Designing a minibinder against a GNAT family N-acetyltransferase

The target is a GNAT family N-acetyltransferase from Burkholderiaceae. Its binding site combines helices bearing aromatic and charged side chains with neighbouring strands and loops.

Target sequence: MNDSLVNRVALVPFEESATETQELFAQYEAALRDHIDSAFGWDDEFQRRRFIESYTRSDIRLVRVGANTAGYAVVRMLDDAIHLSLLILKPSFQRQGIGKDVLTSLMSEAARTGKAITLSCLRSNSEAVAFYESMKFQVTSTEEHFVNYRFPKPTK

Starting minibinder, 85 residues: MRVARAEIEKLDDGSYRLKVYAEDNLDEPEMDIILSPDPGGIEIKAPERWIPLLASQIRVIRRSGFSAEETAKILVFLLSPNPVQ

Two binder helices lie against target F40 and F46, while the binder's C-terminal tail reaches the strands. All structures and outcomes here come from computation, not from laboratory measurement. Each step edits the working design, meaning the best variant so far.

1. V60T leaves predicted affinity about the same. In the binder's first helix, valine and threonine both rest against target G41. Their similar branched shapes probably serve equally here, and the starting design stays in place.

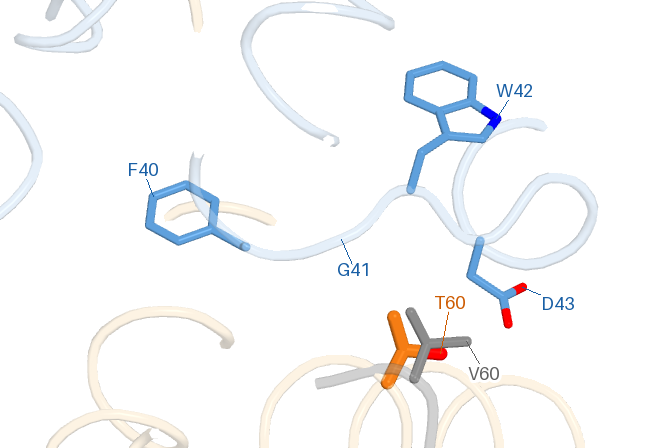
V60T beside target F40, G41 and D43, with the old side chain gray, the new one orange and target residues blue. In every panel, a dashed line is a polar contact in that particular model; a bond that most other predictions lack is treated as absent in the text.

2. S64K gives a large predicted gain. Serine in the first helix only grazes target F40, whereas lysine lies against it and hydrogen-bonds to the backbone of target D37. Its length likely lets it offer both a nonpolar stem and a polar tip. K64 enters the working design.

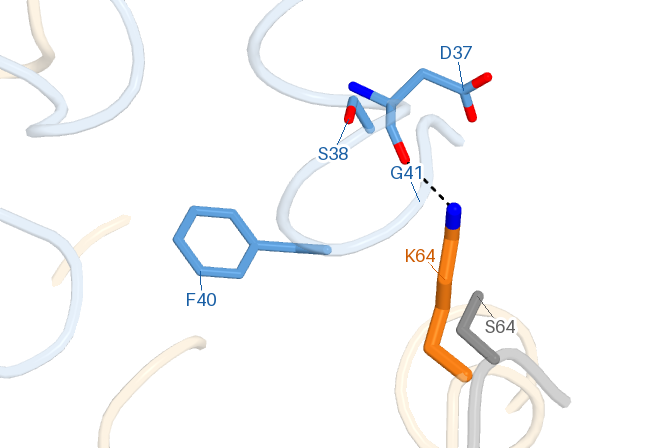
S64K with target D37, S38, F40 and G41.

3. R49D with Q57L is far inferior by the score. Binder position 49, in the first helix, escapes a like-charge pairing with target R49 and forms a salt bridge to it, but gives up one to target E53. Leucine at 57 still touches target F46 but cannot make glutamine's hydrogen bonds to the backbone of target G41 and D43. Either edit could be responsible, and neither is kept.

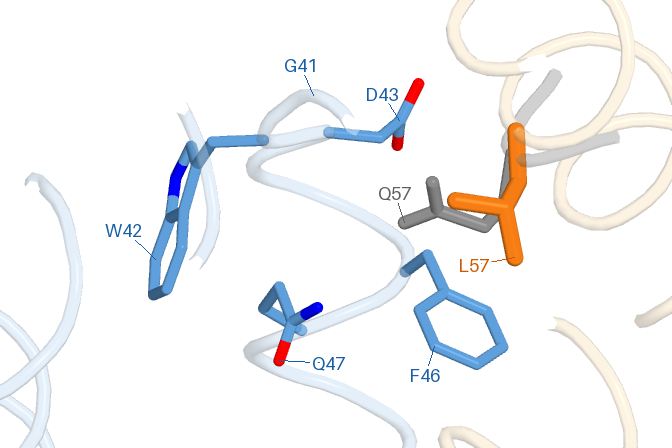
Q57L among target G41, D43, F46 and Q47.

4. N82S with Q85H makes little predicted difference. In the tail, serine keeps asparagine's contact with target H83 and adds a hydrogen bond to target R76. Histidine finds no lasting partner, where glutamine bonds to target L84, L87, N125 and Y132. The effects may offset, or these contacts may count for little. Both edits are set aside.

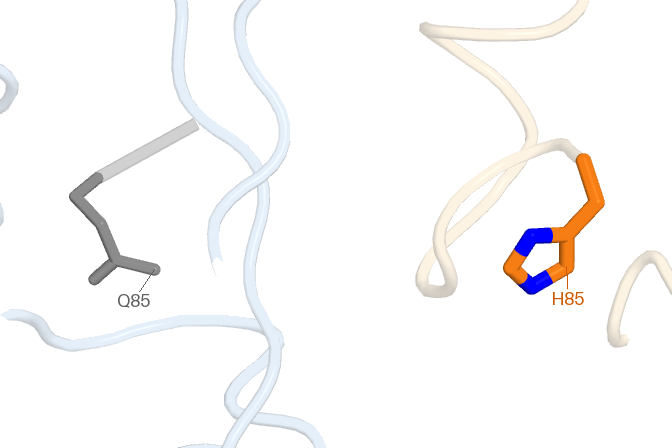
Q85H, with the old binder overlaid on the new pose and no target residue near enough to draw.

5. Q57K is predicted to impair binding greatly. Lysine retains the bond to the target G41 backbone and the contact with target F46, but exchanges its hold on target D43 for a hydrogen bond to target Q47. Together with step 3, this suggests that the spot suits a neutral amide better than a charged or nonpolar group. Q57 stays.

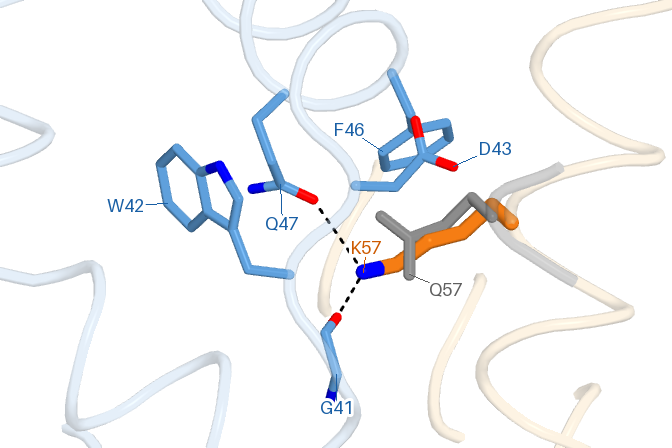
Q57K among target G41, D43, F46 and Q47.

6. With F66Y and P83F, predicted affinity is higher. In the loop between the binder's helices, tyrosine preserves the ring's contacts with target F40 and H145 and adds a hydrogen bond to the target A39 backbone. In the tail, proline's contact with target Y55 gives way to glancing ones with target L32, S85, L86 and L122. The new hydroxyl and the removal of proline are both plausible causes, and both edits carry forward.

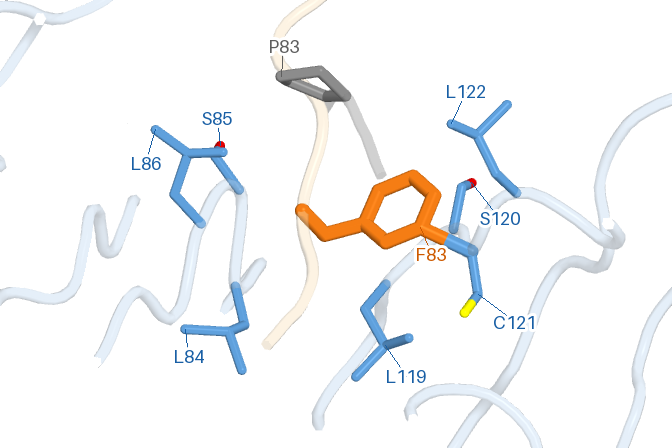
P83F near target S85, L86 and L122, with the old binder overlaid on the new pose.

7. V84M is about level by the score. This tail position moves from target C121 to target I36 and L122, apparently trading one nonpolar contact for others of similar worth. Valine remains.

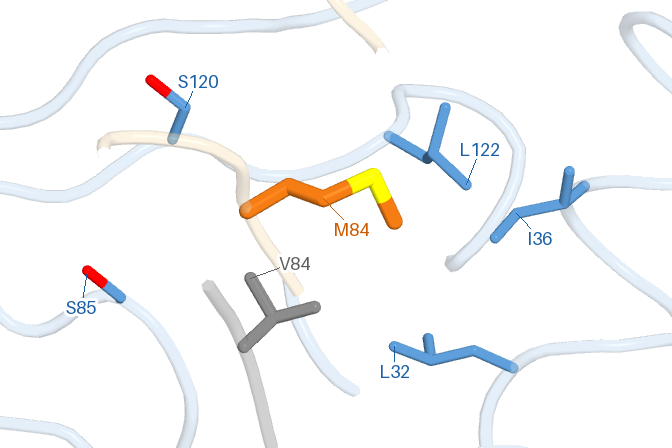
V84M near target L32, I36 and L122, with the old binder superposed on the new pose.

8. F83K has no clear effect on predicted affinity. Phenylalanine's light contacts disappear, and lysine merely brushes target N148. The ring therefore seems to contribute little, although the working design retains it.

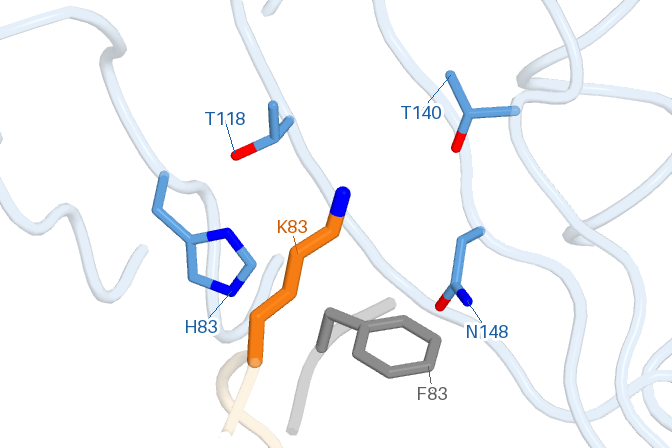
F83K near target H83, T118 and N148, with the old binder overlaid on the new pose.

9. The I61Y variant is expected to be a much weaker binder. Both side chains reach target F40 from the first helix, and tyrosine adds a hydrogen bond to its backbone. However, binder S56 loses its bond to target D43, and binder Q57 loses those to the backbone of target G41 and D43. The bulkier ring probably shifts the helix, outweighing contacts gained elsewhere. Isoleucine stays.

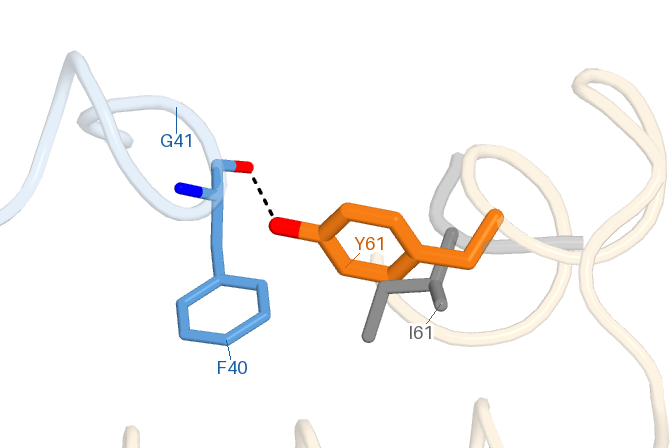
I61Y beside target F40 and G41, with the old binder superposed on the new pose.

10. L54W with Y66K brings a predicted loss. Tryptophan in the first helix meets target F46 more fully than leucine does. Lysine stays against target F40 and gains a salt bridge to target E144 and a hydrogen bond to target H145, but lacks tyrosine's bond to target A39. Binder L75 also leaves target F46. Crowding or the missing tyrosine might explain the result, and both edits are dropped.

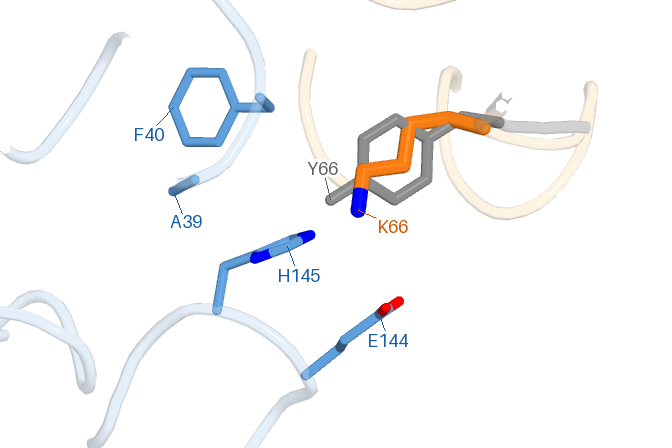
Y66K with target A39, F40, E144 and H145.

11. After F83D, predicted affinity is essentially unchanged. Aspartate replaces phenylalanine's faint contacts with a salt bridge to target R50 and a hydrogen bond to target Y55. These may only repay the cost of stripping water from a charge. F83 remains.

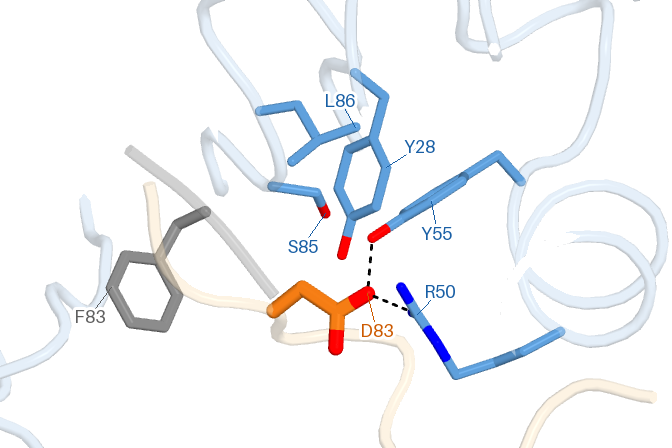
F83D near target Y28, R50 and Y55, with the old binder overlaid on the new pose.

12. N82D is roughly neutral by the score. Asparagine here only skims target S85, while aspartate hydrogen-bonds to it, touches target H83 and pairs with target R76. Extra polar contacts in the tail again bring no evident benefit, so the edit is not adopted.

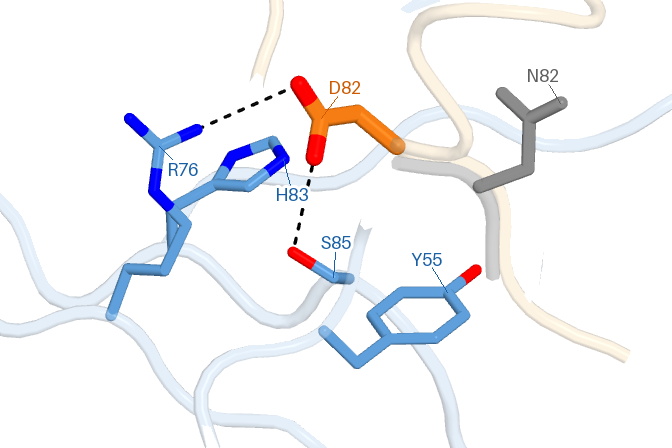
N82D with target Y55, R76, H83 and S85.

13. With L53Y and L79W, predicted affinity is lower. Tyrosine in the first helix touches target E45, F46 and R49, just as leucine does. Tryptophan in the second keeps target F46 and adds target R50. As in step 10, binder L75 loses target F46, which hints at crowding without singling out either edit. Both leucines stay.

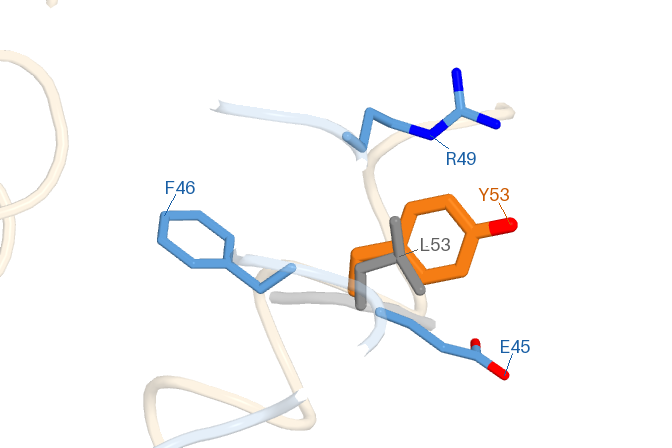
L53Y against target E45, F46 and R49.

14. K64N is predicted to impair binding. Asparagine hydrogen-bonds to the backbone of target F40, but loses lysine's packing against that residue and its bond to target D37. Like serine, it is probably too short to do both jobs. Lysine is retained.

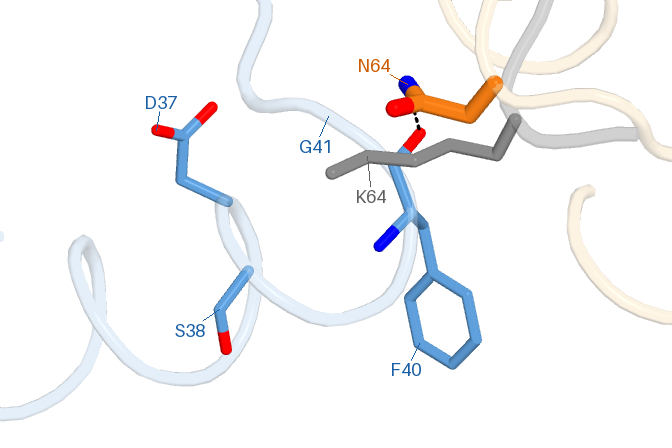
K64N with target D37, S38, F40 and G41.

15. P81G is superior by the score. Proline at the base of the tail sits loosely near target S54, Y55, R76 and S85, whereas glycine's backbone hydrogen-bonds to target Y55. Binder N82, F83 and V84 also gain contacts with target S85, L32 and L84, respectively. A freer backbone plausibly helps the tail settle, and G81 is kept.

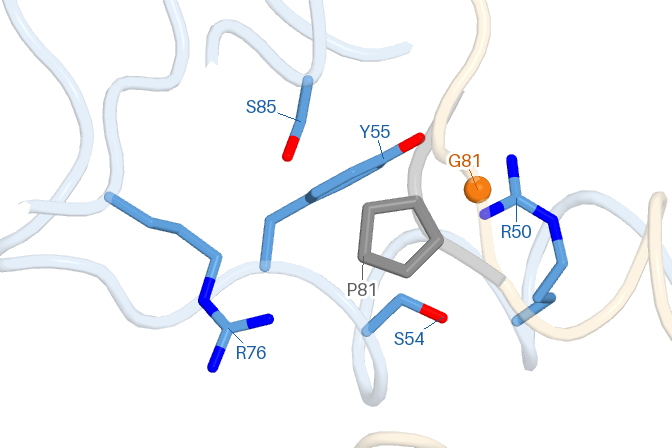
P81G with target S54, Y55, R76 and S85.

The best design overall carries S64K, F66Y, P81G and P83F. Its predicted affinity is far higher than that of the start, and its interface is modelled with confidence.

Final sequence: MRVARAEIEKLDDGSYRLKVYAEDNLDEPEMDIILSPDPGGIEIKAPERWIPLLASQIRVIRRKGYSAEETAKILVFLLSGNFVQ

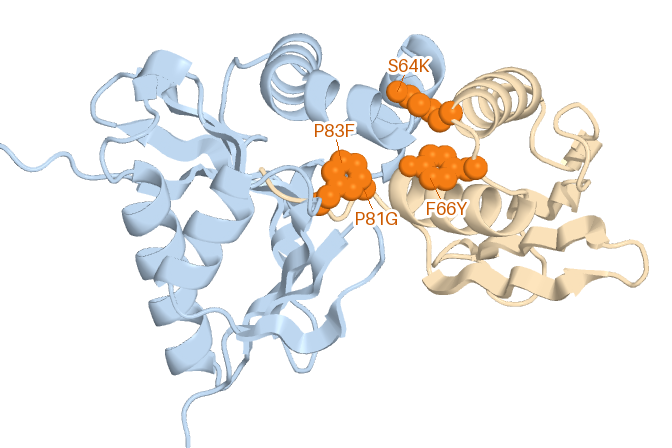
The final complex, with the target pale blue, the binder pale orange and side chains that differ from the start as orange spheres.

For this target, the predictions favor nonpolar cover over two phenylalanines: binder W50, L53, L75, L78 and L79 surround target F46, while binder I74, F77 and L78 meet target F40. They also favor side chains that bond to the target backbone from D37 to G41, namely glutamine at binder position 57, a long lysine at 64 and probably tyrosine at 66. In the binder's tail, they prefer glycine to proline at 81 and tolerate varied side chains from 82 to 85, where added salt bridges earn little. They disfavor replacing binder Q57, shortening K64 or placing tyrosine at 61 and, less certainly, swapping leucines for large aromatics around target F46.